Designing a minibinder against a Streptomycetaceae Barstar family protein

Target, a Barstar family protein from Streptomycetaceae: MTAEVLPVELLLRNLKFRPSMFFLDGSFAQYVAFFSGFGVSSEAAEVPFLDGFAEWIAAHARSGHNLTWPTLVLRSIWPEWNGSVSDWSKLDSISDKHAVRVLFELLAAFKGIDPGVLGLATDGTP

Starting minibinder: SKLKKLAKKIYKEALKKIKSGEIKTEEDAEKFMKESYKKAKEKGEFVPSYVFAYVFLLFLALQ

Predicted starting complex, target first:
């Protein structure tokens, strides 16, 4: 079975607007767990969804090359971020929504998807 | 692993139903995902959300 990258736009749109469809609550931590686990089956993950994402962020944000992609997402907002996985689940509501918005902005840019498809308007609302 | 076996079972069932025409719409795919989640949960098994994301990708790719 060959999974093409072409449906990625529709998947990301549904993930962002309908997280409960995938049994997600819409939090940054759950999206991190989701995207980190997306390649768990070699047959199911023949599409390298996040290959190069960390390197891509690091190159654009001029931050450390040895950081994981979720840390790099958070450092794009808070340059001095040094928290761990457990700290991701403790983000207050406003910070969590901001982190999720930035994650999808970066995913859209990385994948070449029009951010408007994901409701990422320039007015700054989630 | 046990999770990989469960995921492959779900993927094979989904693919069969997509090809037979039993799953034709997004609503059909969502129903399948909910039923698969519930069935696994009844057996004490948790299916991570990314398994269902791949089911949805299979549906989208085969349209």
């Amino acid at each position: 079975m060959t999974a093409e990258v072409l449906p990625v736009e529709l998947l990301l749109r549904n993930l962002k607007f309908r997280p409960s469809m995938f049994f997600l609550d819409g939090s940054f931590a759950q999206y991190v767990a989701f995207f980190s686990g997306f390649g768990v089956s070699s047959e199911a993950a023949e599409v390298p969804f996040l290959d190069g994402f960390a390197e891509w962020i690091a190159a654009h944000a001029r931050s450390g090359h040895n950081l994981t992609w979720p840390t790099l997402v958070l450092r794009s907002i808070w340059p001095e971020w040094n928290g761990s996985v457990s700290d991701w689940s403790k983000l207050d509501s406003i910070s969590d929504k901001h982190a999720v918005r930035v994650l999808f902005e970066l995913l859209a840019a990385f994948k070449g998807i029009d951010p408007g498809v994901l409701g990422l308007a320039t007015d700054g609302t989630p | 692993s046990k999770l990989k076996k469960l995921a492959k079972k779900i993927y094979k069932e989904a693919l069969k139903k997509i090809k037979s025409g039993e799953i034709k719409t997004e609503e059909d795919a969502e129903k399948f995902m909910k039923e698969s989640y519930k069935k696994a949960k009844e057996k004490g098994e948790f299916v991570p959300s990314y398994v269902f994301a791949y089911v949805f990708l299979l549906f989208l790719a085969l349209q």

All structures here are models, and every effect on binding is a computed estimate that has not been tested by experiment.

1. Problem: The starting binder is the first template, the best design so far. What does A53L in its helix 3 do? Solution: The substitution is predicted to be damaging. A53 rests against target F22, F34 and F38, whereas the leucine candidate has no reliable docked position. A small methyl group fits among these rings, and leucine probably crowds them.

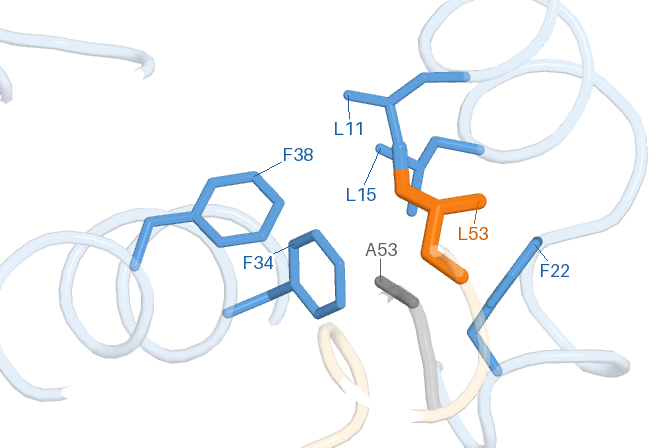
Binder A53L near target F22, F34 and F38, with the old side chain gray, the new one orange and target residues blue. Dashes in these pictures mark polar contacts in a single prediction; a bond that most other predictions lack is treated as absent in the text.

2. Problem: How does L3F+Y50W+L57F+L60M compare with the template? Solution: The predicted effect is strongly negative, and no dependable complex emerges. In the template, L3 grazes target V40, Y50 covers target F34, G37 and F38, and L57 and L60 share target P7. The candidate stays hydrophobic, so shape may be the difficulty, but no single substitution can be blamed.

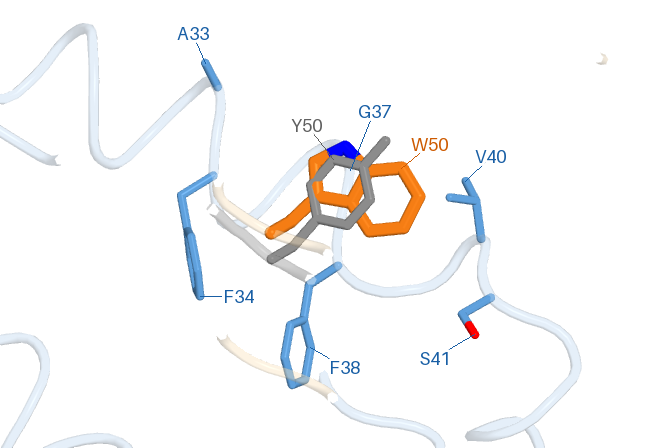
Binder Y50W beside target F34, G37 and F38.

3. Problem: What follows from F56Y+L60F in helix 3? Solution: The pair is predicted to be damaging, and the binder's placement becomes uncertain. F56 normally lies against target L11, N14, M21 and F22, and L60 against target P7 and L10. A hydroxyl in the first, largely nonpolar site or a rigid ring in the second could spoil the fit.

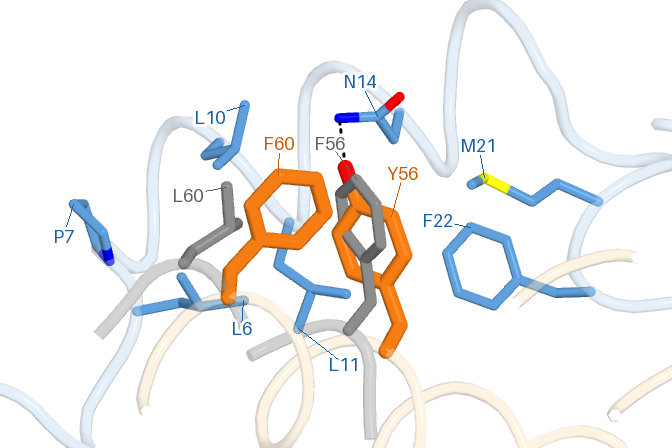
Binder F56Y+L60F with target P7, L10, L11, N14, M21 and F22.

4. Problem: How does S49P+Y50W, also in helix 3, fare? Solution: It is predicted to be advantageous and becomes the template. P49 keeps serine's contact with target L24 and trades target F22 for F34. W50 covers target F34, G37 and F38, as tyrosine does. Binder K34 also gains target F23, and binder A53 gains target L11. Proline may steady the start of the helix while the broad indole fills the space over the glycine, though their contributions cannot be separated.

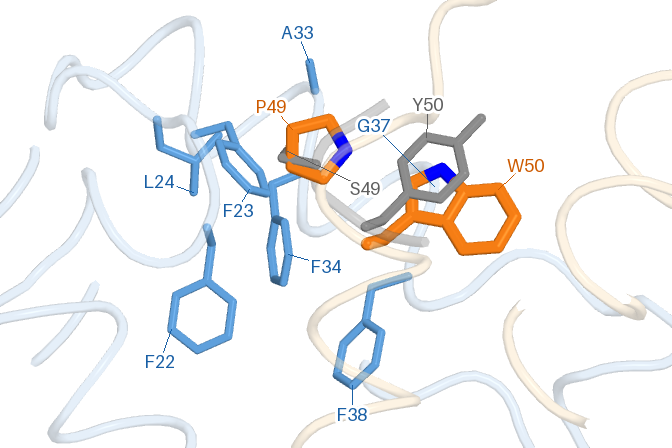
Binder S49P+Y50W with target L24, F34, G37 and F38.

5. Problem: What is the effect of M33P+P49N+L57E+L60R? Solution: The prediction is strongly negative, with no trustworthy binding mode. In the template, M33 touches target M21 and F22, P49 touches target L24 and F34, and the two leucines cover target P7, L10, L11 and F38. Charges are likely to suit that oily surface poorly, and proline may disrupt helix 2.

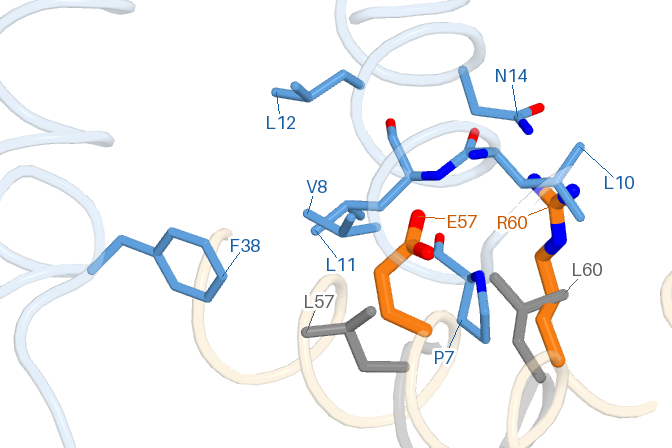
Binder L57E+L60R, overlaid on the template's pose, near target P7, L10 and L11.

6. Problem: What happens with Y54H+F56L+L57A+L60Q in helix 3? Solution: This candidate is predicted to be very damaging. The binder shifts, and H54 hydrogen-bonds to the backbone of target F34 and F38, while Q60 bonds to target N14. However, L56 lacks phenylalanine's contacts with target L11 and N14, neither A57 nor Q60 reaches target P7, and binder E26 and E30 lose their salt bridges to target R18. The new hydrogen bonds apparently cannot repay these losses.

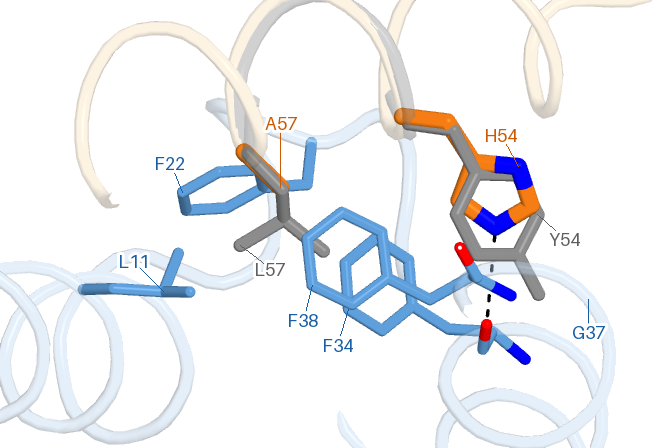
Binder Y54H+L57A near target L11, F34 and F38, with the template laid onto the candidate's pose.

7. Problem: How does E30L+P49I+F56Y+L57D perform? Solution: A large negative effect is predicted, and the docking is unresolved. E30L removes a charge that pairs with target R18, while L57D introduces one where leucine meets target P7, L11 and F38. Either could be costly, as could altering P49 beside target L24 or F56 beside target F22.

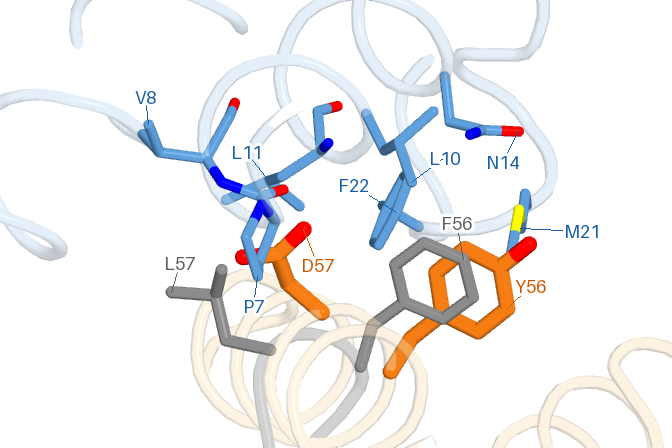
Binder F56Y+L57D, overlaid on the template's pose, near target P7, L11, M21 and F22.

8. Problem: What does K34W in binder helix 2 do alone? Solution: It is predicted to be damaging. Tryptophan touches target F23 just as lysine does, and binder W50 picks up target S41, but binder A53 and F56 both lose target L11. The bulky ring may nudge helix 3 away from that leucine.

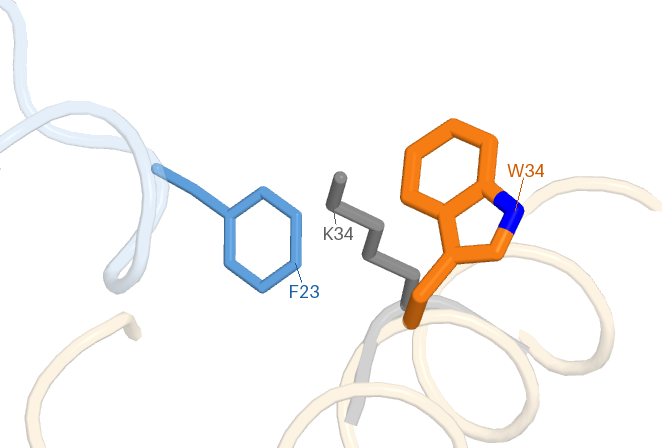
Binder K34W beside target F23.

9. Problem: What comes of Y11G+K34I+Y54L+F56M, spread over all three helices? Solution: The set is predicted to be severely damaging and yields no convincing complex. It removes three rings: Y11 from target A44, Y54 from target F38 and A45, and F56 from the patch around target F22. It also replaces the lysine next to target F23. Lost packing is a plausible cause, and glycine may loosen helix 1.

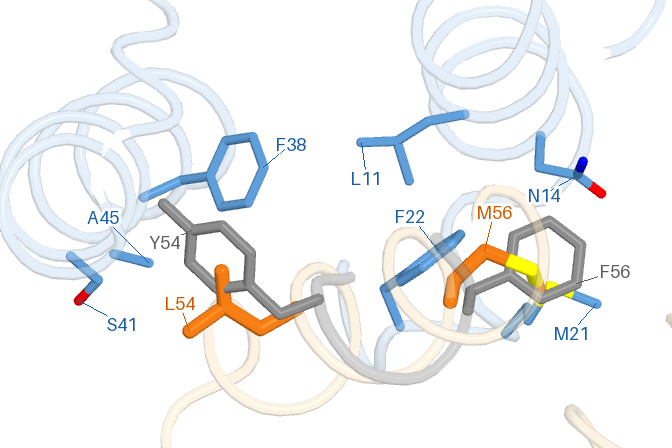
Binder Y54L+F56M with target L11, M21, F22, F38 and A45.

10. Problem: How does A61S, near the binder's C terminus, compare? Solution: The predicted effect is positive, and this candidate is the new template. Serine, like alanine, only brushes target P7, while binder L57 gains target V8. A small polar residue may suit this edge, but the contacts do not clearly explain the gain.

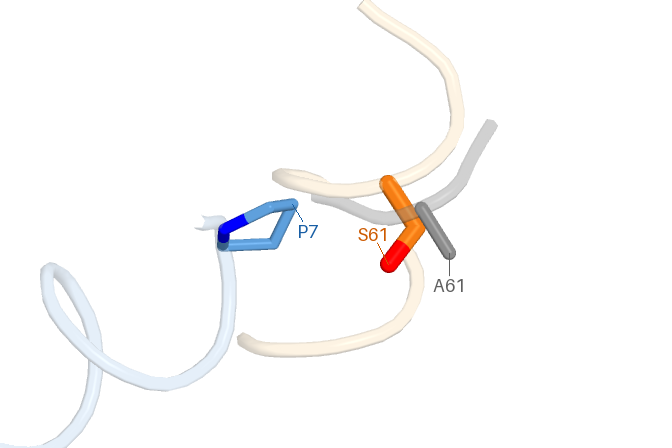
Binder A61S beside target P7.

11. Problem: What results from S36V+Y37A+W50F+Y54F? Solution: The predicted effect is strongly negative. Binder position 36 stays off the interface, and A37 and F50 keep their target partners with smaller side chains. In the current template, Y54 lies on target F38 and G39 and hydrogen-bonds to the G39 backbone; F54 has no hydroxyl and meets target V47 instead. Contacts from binder M33, K34 and A53 to target F22, F23 and L11, respectively, also vanish, suggesting looser packing overall.

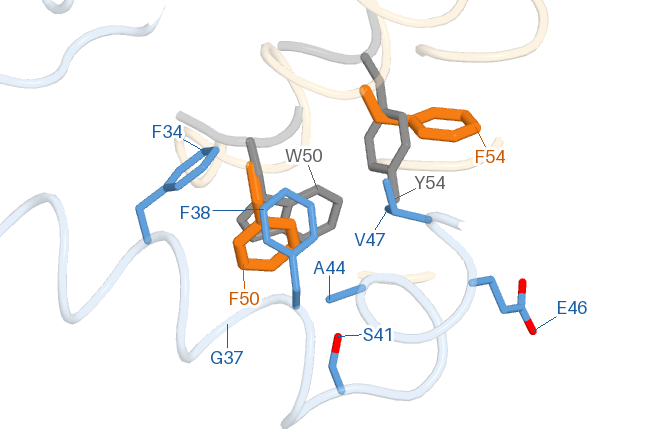
Binder W50F+Y54F with target F34, G37, F38 and V47.

12. Problem: What does A53T+Y54R do in helix 3? Solution: It is predicted to be highly damaging, leaving no credible docked structure. Threonine brings a branched, polar group to alanine's place among target L11, F22, F34 and F38, and arginine replaces the ring on target F38 and G39. Crowding at position 53 would agree with A53L, although arginine may contribute.

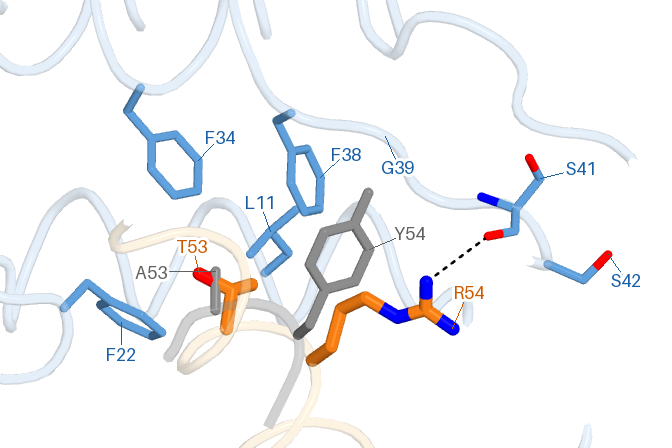
Binder A53T+Y54R with target L11, F22, F34, F38 and G39.

13. Problem: What is the effect of E30D in helix 2? Solution: It is predicted to be tolerated, without a gain, so E30 stays. The shorter acid still touches target M21 but loses the salt bridge to target R18. Binder M33 also loses target F22, and binder Y54 loses target G39. These contacts seem dispensable here, perhaps partly because binder E26 can also pair with R18.

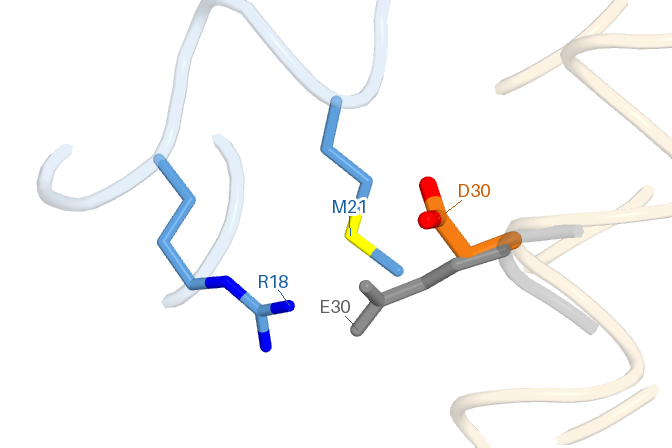
Binder E30D with target R18 and M21.

14. Problem: How does E26M+A29L+M33F+K41E, all in helix 2, fare? Solution: The set is predicted to be advantageous and is carried forward as the template. M26 exchanges a salt bridge with target R18 for packing on target M21, which L29 just reaches. F33 retains target M21 and F22 and adds F23, while E41 makes no lasting contact. Binder F56 gains target L10, although binder K34, L57 and L60 lose target F23, V8 and L11, respectively. More nonpolar cover around M21 may help, but the credit belongs to the group.

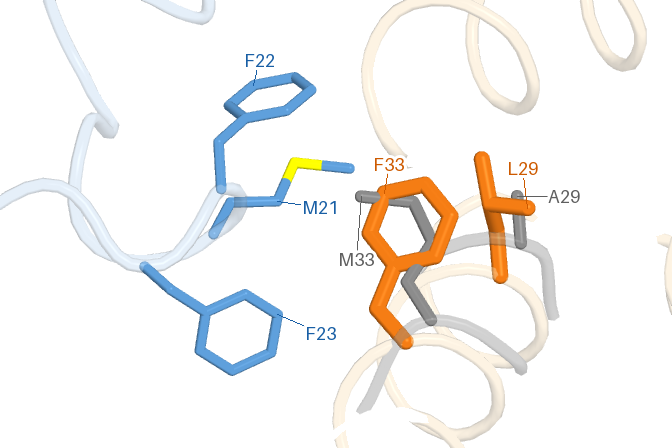
Binder A29L+M33F with target M21, F22 and F23.

15. Problem: What happens with M26Q+E30Y+F33M+W50H? Solution: The prediction is strongly negative, and the binder finds no well-defined position. The candidate alters three residues that touch target M21, removes the remaining salt bridge to target R18, and puts a smaller, more polar ring where W50 covers target F34, G37 and F38. Weakening both regions together may be too much.

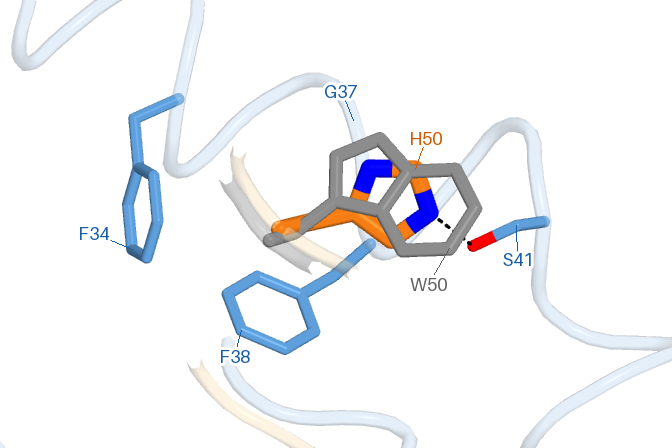
Binder W50H with target F34, G37, F38 and S41.

16. Problem: How does F33M+E42K+A53G+Y54H compare? Solution: The combination is predicted to be tolerated, and the template stands. M33 keeps target M21, F22 and F23, so a ring appears optional there. K42 is off the interface, and G53 only skims alanine's target partners. H54 stays on target F38 and swaps tyrosine's hydrogen bonds to target G39 and E46 for one to target S41. Binder W50 gains target S41 and binder L57 gains target F38, possibly offsetting the losses.

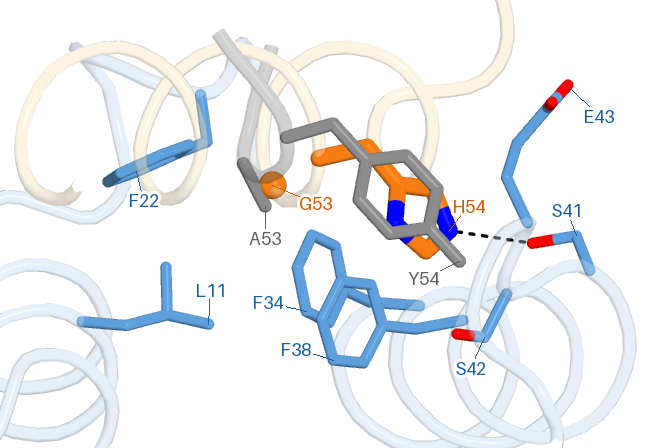
Binder A53G+Y54H with target L11, F34, F38, S41 and S42.

17. Problem: What does Y54H do by itself? Solution: The predicted effect is neutral, and tyrosine is retained. Histidine again lies against target F38, S41 and S42, bonding to S41 in place of G39 and E46. Binder P49, W50 and L57 add target F34, S41 and F38, respectively. Either polar ring seems able to cover F38 and find a hydrogen-bond partner nearby.

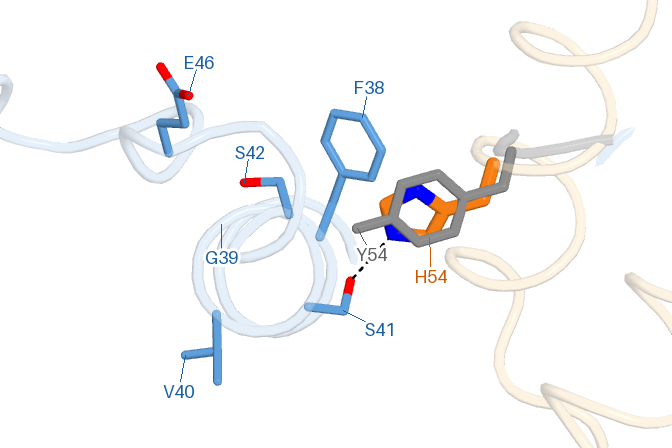
Binder Y54H with target F38, G39, S41, S42 and E46.

18. Problem: And what does A53G do by itself? Solution: It is predicted to be damaging, so alanine stays. Glycine makes only faint contact with target L11, F34 and F38, where alanine packs, and binder Y54 loses its bond to target E46, although binder P49 gains target F34. Removing the methyl probably leaves a gap and softens the helix. The accompanying substitutions in candidate 16 appear to mask this cost.

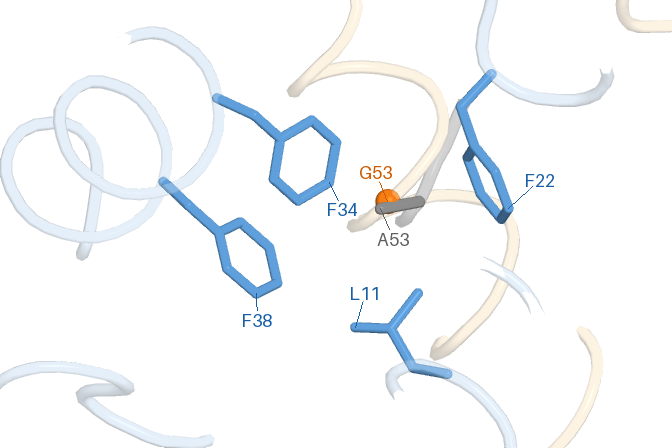
Binder A53G with target L11, F22, F34 and F38.

The best design overall is candidate 14, which carries E26M+A29L+M33F+K41E+S49P+Y50W+A61S. It has a confidently modeled interface and is predicted to be much better than the starting binder.

Final minibinder: SKLKKLAKKIYKEALKKIKSGEIKTMEDLEKFFKESYKKAEEKGEFVPPWVFAYVFLLFLSLQ

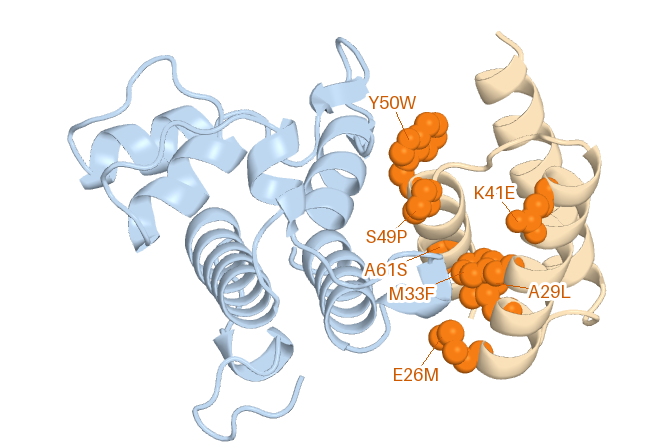
The final complex, with the target pale blue, the binder pale orange and side chains that differ from the start as orange spheres.

The predictions favor a closely fitted, mostly hydrophobic face on binder helix 3. That means proline at 49 against target L24, tryptophan at 50 over target F34, G37 and F38, and alanine at 53, where both leucine and glycine alone do worse. Position 54 suits a polar ring, tyrosine or histidine, beside target F38. Binder F56, L57 and L60 cover the nonpolar stretch around target P7, L10, L11, M21 and F22, and serine is favored at 61.

On helix 2, the models favor methionine at 26 and phenylalanine or methionine at 33 around target M21, with an acid at 30 near target R18. Binder Y37 and F52 add rings against target F23. The predictions argue against extra bulk at binder position 53 and tryptophan at 34. They also disfavor charges at 57 and 60, smaller rings at 50 and replacement of F56, although those warnings come only from candidates with several substitutions.